# Side-chain swaps in a minibinder for a streptococcal DUF3862 protein

The target is a DUF3862 domain-containing protein from Streptococcus.

Target sequence: MKKIGLLGLTLLSVATLSACSSSKTDNKNTSSSSSVEQTTSSTSAEETKKAVRSVYDSVVVGDLMNNGEGGTTKDTVINAYGNPASTSTTSLNGMNVEQVTWIGNGNATGITISIQFINNNATSKMISGFQFSRDSKIGLTEFNNLATGTSYADVVNTLGEPDTTSESLISGSKSVTANWITGIKGNVGANFVLQFTNDSLTSKSQSGLTD

Starting binder sequence: NNFNFTLDHYIRMMLKIITQIEEKKKDGGNEKEIKILEEYLKLLMKLMFEAIYDEYRKERKKN

Backbone model:
């Protein structure tokens, strides 16, 4: 029995891109101290994660009811991430729907990205297993102050980016679910989830946040 | 955990689709769109089941 998770070759391309960016300008400093090498290695891992997240954030979802028109194409995502770990195909009223999954390896280990394509256009995307490295600034006060109707951009300006998201567009209704698990004042495992419809906050929930 | 977020994703999408089907039934003349949404609901249910099955396999392997 083969493990689907072992097919994580797709994010090697992203790791290579980050390594190329990191190594282009600093060839001379490789012989310095072991502290510098450890810092450079840690910085390289963060650059890989940022590149993976940047590609994910750039994916535009198109409307499922309009054959995904305006969505990022599958070829565009494959060019950025490489070959997917898995693809499943089904028929939806005569249209091919593809669920395509990339599983991170190396410096991107733990990250999973799933995108649905209709007629090769993205219509749904999800990233899981991603975490920002950041100071814990969001507590119960900040969470309780979030108001229904607040835009996604305003939340991001106030609280920073969510660690994980899912997003879809169906019949002109864009849904975003967003989860923060870092940057939080709280107990072990503290997190909160926000839901947006058409850029407007519609619900919030939290577990374990403190002040 | 990644599984809880994935499960929540599918459940919320399914609920949104059910709401859209209900709204489209009110206006008449949406039969093709309703059929597409009903078939997409079946796909989401399949994907949710696959995610549950994958989590079950991972839990078995943890010992």
């Amino acid at each position: 029995m083969k493990k689907i998770g072992l097919l994580g070759l797709t994010l090697l391309s992203v790791a290579t891109l980050s390594a190329c960016s990191s190594s282009k300008t600093d060839n001379k400093n490789t012989s310095s101290s072991s502290s510098v090498e450890q810092t450079t290695s840690s910085t390289s891992a963060e650059e890989t994660k940022k590149a993976v997240r940047s590609v994910y954030d750039s994916v535009v979802v198109g409307d499922l009811m309009n054959n995904g028109e305006g969505g990022t194409t599958k070829d565009t995502v494959i060019n950025a991430y490489g070959n997917p770990a898995s693809t499943s195909t089904t028929s939806l009223n005569g249209m091919n729907v593809e669920q395509v999954t990339w599983i991170g390896n190396g410096n991107a280990t733990g990250i999973t990205i799933s995108i649905q394509f209709i007629n090769n256009n993205a219509t749904s995307k999800m990233i899981s297993g991603f975490q920002f490295s950041r100071d814990s600034k969001i507590g119960l006060t900040e969470f309780n102050n979030l108001a229904t109707g607040t835009s996604y951009a305003d939340v991001v300006n106030t609280l920073g980016e969510p660690d994980t998201t899912s997003e879809s567009l169906i019949s002109g209704s864009k849904s975003v679910t967003a989860n923060w698990i870092t940057g939080i004042k709280g107990n072990v495992g503290a997190n909160f989830v926000l839901q947006f419809t058409n850029d407007s906050l519609t619900s919030k929930s939290q577990s374990g946040l403190t002040d | 955990n990644n599984f809880n977020f994935t499960l929540d994703h599918y459940i919320r999408m399914m609920l949104k689709i059910i709401t859209q089907i209900e709204e489209k039934k009110k206006d008449g003349g949406n039969e093709k769109e309703i059929k597409i949404l009903e078939e997409y609901l079946k796909l989401l249910m399949k994907l949710m089941f696959e995610a549950i099955y994958d989590e079950y396999r991972k839990e078995r392997k943890k010992n």

All structures and changes in binding described here come from computation, not experiment.

## The two helices against the target's strands and loops

It would seem that F5S/M13L/E39V leaves predicted affinity far lower than that of the starting design, the first incumbent. Binder F5, on helix 1, lies against target M126, T164, T165, S166, T177 and N179, whereas M13 and, on helix 2, E39 only graze the target. The mutant cannot be placed with confidence. Shrinking the ring to a small polar serine is the likeliest cause, though no swap is isolated.

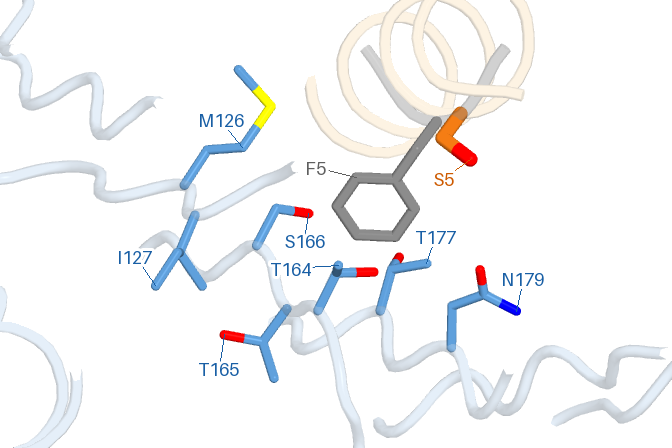
F5S laid onto the earlier pose near target M126, S166 and T177, with the old side chain gray, the new one orange and target residues blue. The close-ups each come from a single predicted structure, whose polar contacts are dashed; the text follows the consensus of the predictions, so the two can differ.

The modelled interface after E33M is plausibly much less stable. On helix 2, E33 rests against target loop residue M65. Methionine might seem a natural partner for another methionine, yet no reliable pose emerges. That contact alone does not explain so large a loss.

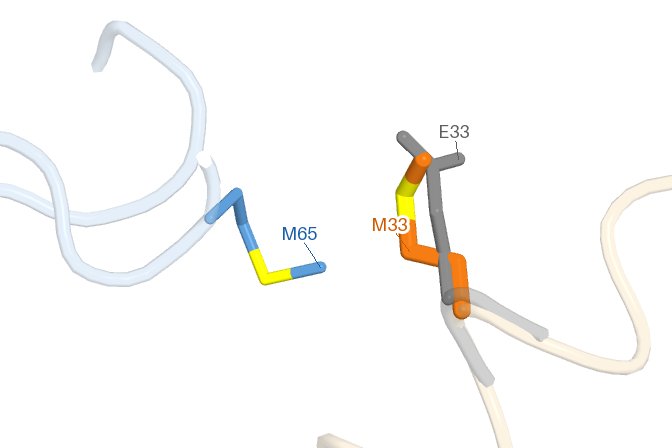
E33M beside target M65.

F5I/L37F/E39T appears to impair predicted binding severely. Isoleucine keeps position 5 hydrophobic but lacks the flat ring, phenylalanine adds bulk where L37 meets target M65, and threonine shortens position 39. The pose is again uncertain, and any of these swaps could be responsible.

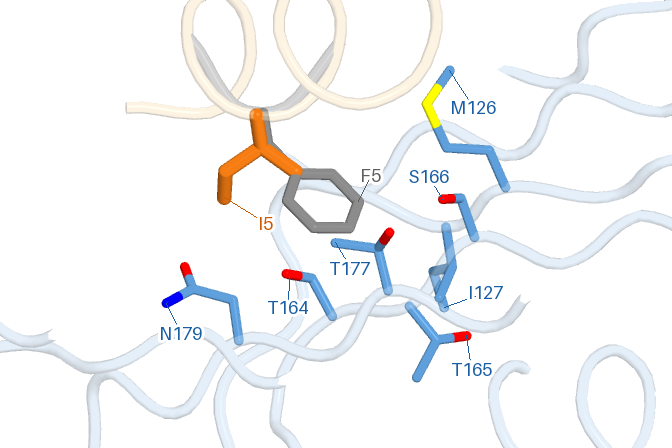
F5I laid onto the earlier pose near target M126, S166 and T177.

With N2V/H9F/K61R, the binder's predicted affinity falls. In the incumbent, N2 hydrogen-bonds to the backbone of target G129, while H9 lies against M126 and hydrogen-bonds to S166. Binder K61 makes no lasting contact. Neither valine nor phenylalanine can form those side-chain bonds, which may be why no dependable pose is found.

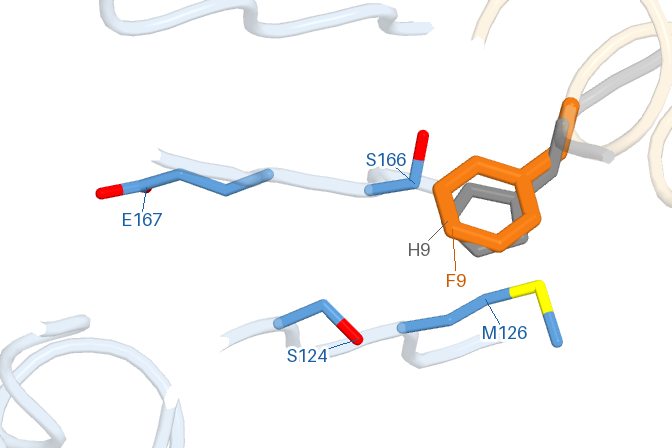
H9F near target S124, M126 and S166.

The L43I change helps predicted binding. This helix 2 residue keeps its contact with target T90 and exchanges V97 for L92. Isoleucine branches closer to the backbone than leucine and may fit this strand surface better. The gain comes even though binder Y10 loses its hydrogen bond to Q99 and Y40 loses contact with I170. The mutant becomes the incumbent.

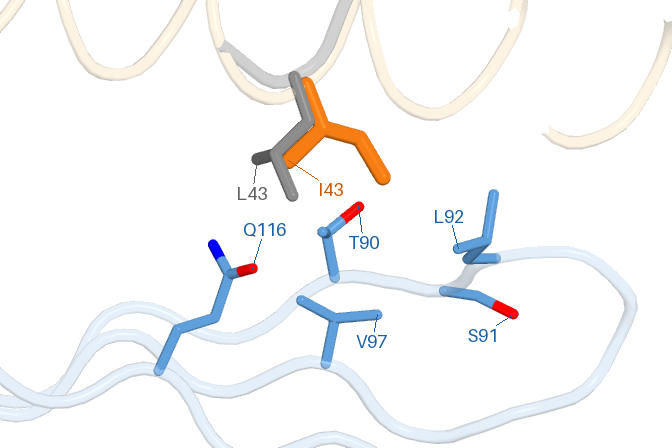
L43I among target T90, L92 and V97.

## Helix 1 and the strands around target M126

It would seem that N2V/H9F/M45F leaves predicted affinity lower. The pose shifts: F9 lies across target Q99, S114, Q116 and M126, and F5 moves from T164–S166 to T112–S114. V2 reaches I103 but gives up the asparagine's hydrogen bonds to the backbone of G110 and G129. Position 45 has no stable contact before or after. The new packing seems not to repay the combined cost of the swaps.

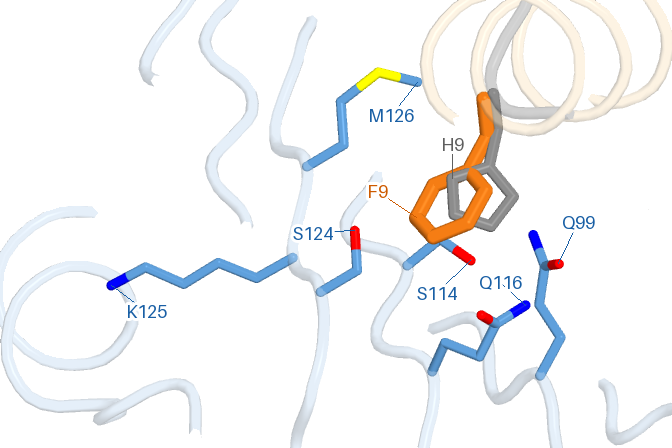
H9F near target Q99, S114, Q116 and M126, with the old binder laid onto the new pose.

The modelled interface after K16R is plausibly less stable. Both side chains reach from helix 1 to target S175, but only lysine hydrogen-bonds to T197. Since the charge is unchanged, arginine's longer reach and broader tip may be the poorer fit.

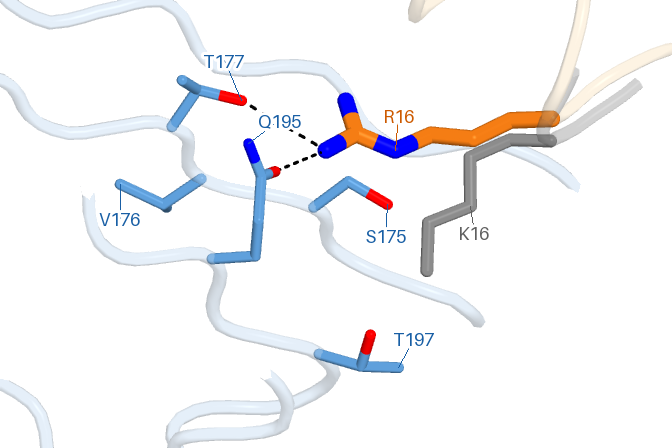
K16R near target S175, Q195 and T197.

H9F/Y10L/E39T appears to improve predicted binding. The pose shifts, and F9 trades the histidine's bond to target S166 for broad contact with Q99, S114, Q116 and S124–M126. Binder F5 gains T112–S114, while N2 loses its bonds to the target backbone. L10 only brushes Q99 and Q116. On helix 2, T39 settles against L92 and M95, where its methyl group may suit better than a charged glutamate.

H9F and E39T have both appeared in losing mutants, so their worth probably depends on the surrounding sequence, and neither earns sole credit. All three swaps enter the incumbent.

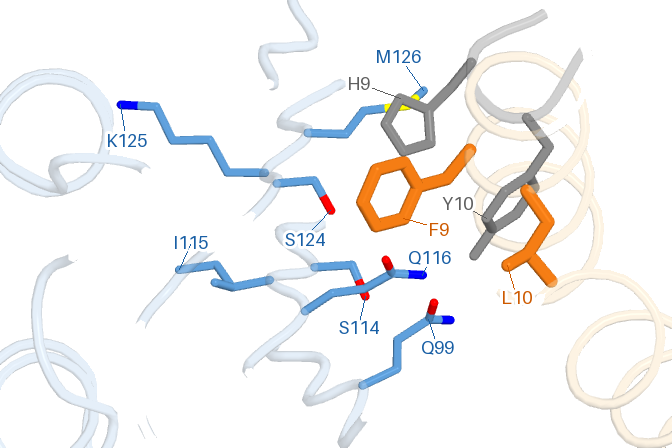
H9F and Y10L near target Q99, S114, Q116 and M126.

## The patches around target S168 and T90

Through R12Y/M13L/L47F, the binder's predicted affinity rises. R12 makes only glancing contacts, but Y12 lies along target S166–S168 and T177, hydrogen-bonding to the side chain of S168 and the backbone of S168 and S175. L13 keeps S124 and releases S168. On helix 2, F47 extends the leucine's contact with S88 and T90 to T89, V97 and Q99.

Binder E50 also gains a hydrogen bond to S88, and K16 moves its bond from S175 to Q195. Broader coverage of the strands is a reasonable explanation, although the swaps are not separated. This mutant is the new incumbent.

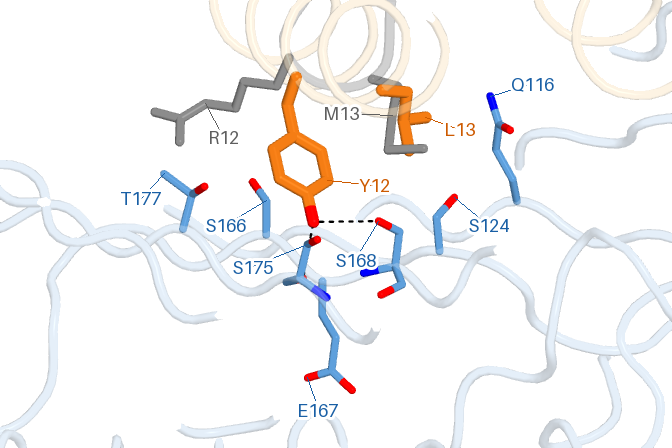
R12Y and M13L near target S124, S166, S168 and T177.

The L10F change hurts predicted binding. The ring presses on target Q99, which leucine only skims. Binder K16 gains a bond to S166, but D8 loses M126, and Y12 loses E167 and its bond to the S168 backbone. The added bulk may nudge helix 1 out of its preferred seat.

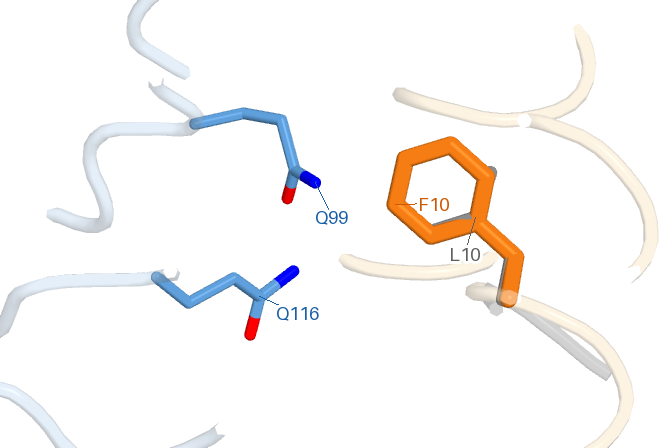
L10F beside target Q99 and Q116.

It would seem that Y12I leaves predicted affinity about where it was, so the incumbent stays. Isoleucine still covers target S166 and T177, but loses the contacts with E167 and S168 and all of the tyrosine's hydrogen bonds. Those bonds therefore look dispensable, and nonpolar contact with S166 and T177 may be enough.

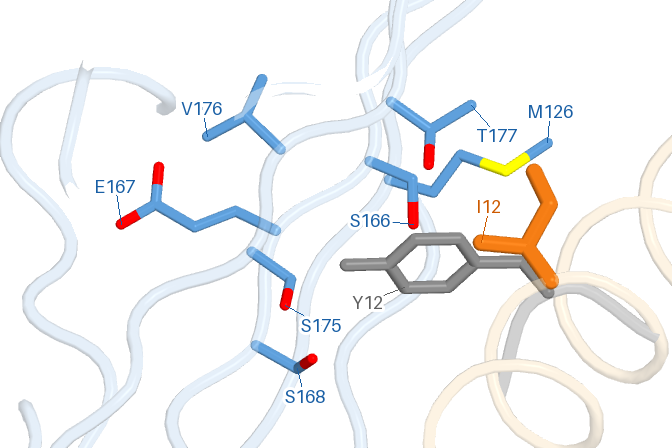
Y12I near target S166, S168 and T177.

The modelled interface after F47N is plausibly less stable. Asparagine hydrogen-bonds to target T90 but abandons the ring's spread over S88–T90, V97 and Q99. Binder E50 loses its bond to S88, and Y12 its packing against S168. Although this patch is largely polar, it seems to reward a broad nonpolar cover more than a small polar partner.

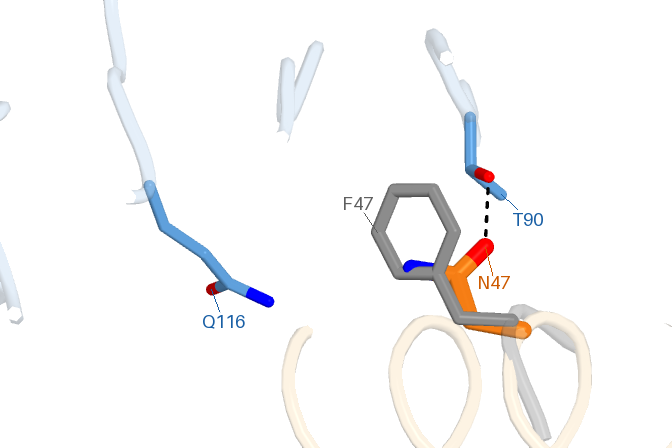
F47N near target T90 and Q116, with the old binder laid onto the new pose.

## Central contacts and the loops at the rim

F5D/Y40R/E50D appears to impair predicted binding. In the incumbent, F5 covers target T112–S114 and M126–S128, and E50 bonds to S88. Binder Y40, on helix 2, sits against L64, M95 and V97 and hydrogen-bonds to Q116. The mutant adopts another pose, in which none of the new residues holds a contact. Putting charges in place of rings on partly hydrophobic surfaces is a likely cause, though the shorter acid at 50 may contribute.

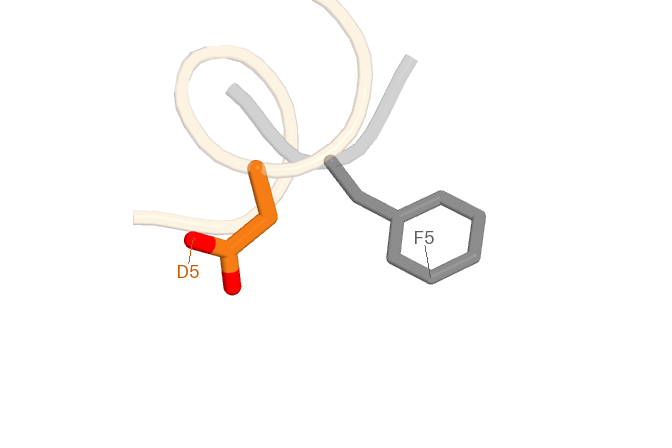
F5D with the old binder laid onto the new pose, and no target residue near enough to draw.

With Q20T, the binder's predicted affinity holds roughly steady, and the swap is not retained. Threonine on helix 1 meets target I170 as glutamine does, suggesting that this contact does not need a long side chain. Binder K16 loses its hydrogen bond to Q195 at no evident cost.

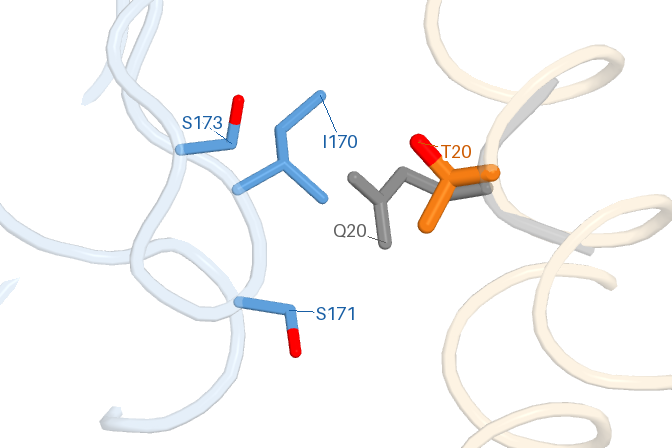
Q20T near target I170, S171 and S173.

The I36L/K46G/F47H change hurts predicted binding. Along helix 2, the incumbent's I36 touches target M65, K46 touches T90, and F47 covers the patch around T90. The binder docks differently, and none of these positions keeps a lasting contact. Histidine is more polar than phenylalanine, echoing F47N, but glycine also removes a side chain and may loosen the helix, so the cause remains open.

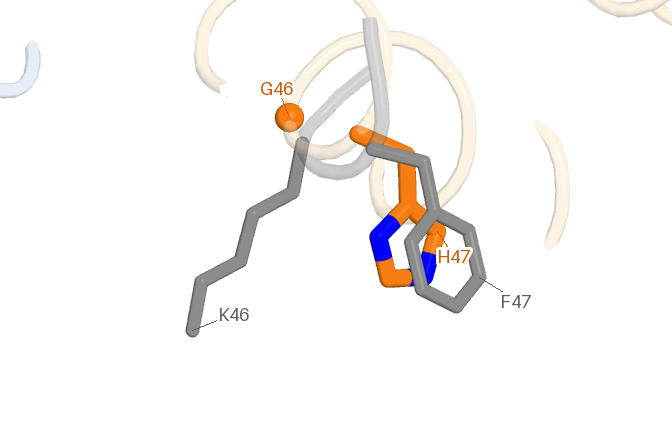
F47H and K46G with the old binder laid onto the new pose, and no target residue near enough to draw.

It would seem that L37N leaves predicted affinity essentially unchanged, and the incumbent stands. Leucine leans on target M65, whereas asparagine only grazes L64, M65 and I170. Close hydrophobic contact from this position to the loop apparently adds little.

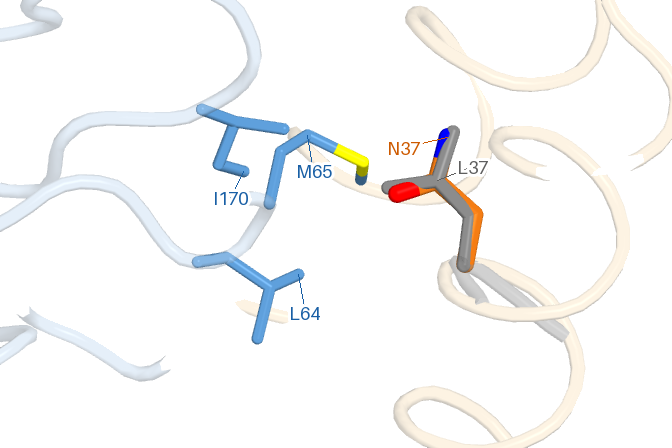
L37N near target L64, M65 and I170, with the old binder laid onto the new pose.

The modelled interface after N2L/F9M/Y12F is plausibly about as stable as before, and these swaps are not adopted. L2 makes only light contact around target I103, which N2 rests against. M9 keeps S114 and S124–M126 but loses Q99 and Q116. F12 retains the tyrosine's packing and adds S175, without any hydrogen bonds. As with Y12I, coverage seems to matter more than the hydroxyl, though effects within this mutant could cancel.

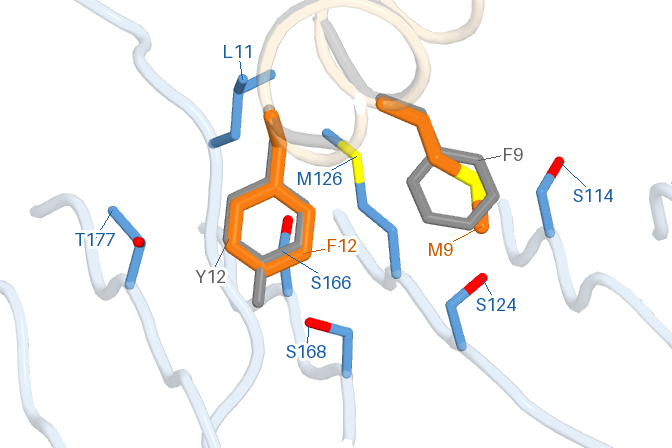
F9M and Y12F near target S114, M126, S166 and S168.

## What the target asks of a binder

The best design combines L43I, H9F/Y10L/E39T and R12Y/M13L/L47F. It is predicted to bind far better than the starting design, and its modelled interface is a confident one.

Final binder sequence: NNFNFTLDFLIYLMLKIITQIEEKKKDGGNEKEIKILETYLKILMKFMFEAIYDEYRKERKKN

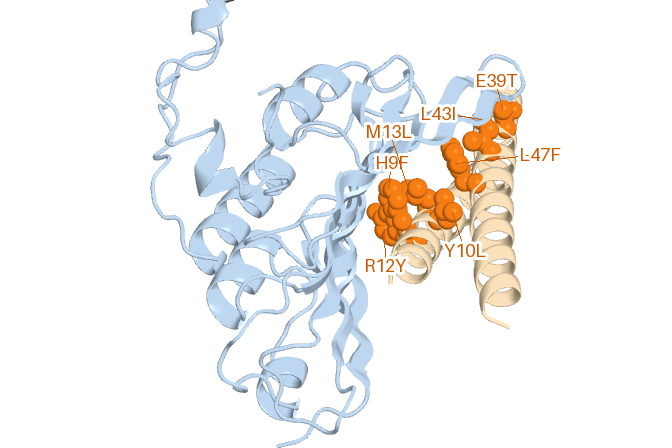
The whole final complex, with the target pale blue, the binder pale orange and the side chains that differ from the start as orange spheres.

The predictions favor broad, mostly nonpolar side chains laid across the target's strands. On helix 1, F5 and F9 cover the region around target S114 and M126. Every mutant lacking F5 fares worse, though each carries other swaps too, while methionine seems acceptable at 9. Position 12 suits tyrosine, isoleucine or apparently phenylalanine over target S166 and T177. Leucine is preferred to phenylalanine at 10, and lysine to arginine at 16.

On helix 2, the predictions favor isoleucine at 43 and phenylalanine at 47, over the patch formed by target T90, L92 and V97. Binder T39 and Y40 extend this cover to target M95, although neither is tested alone. Positions 20 and 37, facing target I170 and M65, tolerate small polar residues.

The predictions argue against a small polar residue at 47, extra bulk at 10 and, less directly, charges in place of the rings at 5 and 40. They also favor keeping E33, whose replacement by methionine in the starting design is very costly for reasons the contacts do not reveal.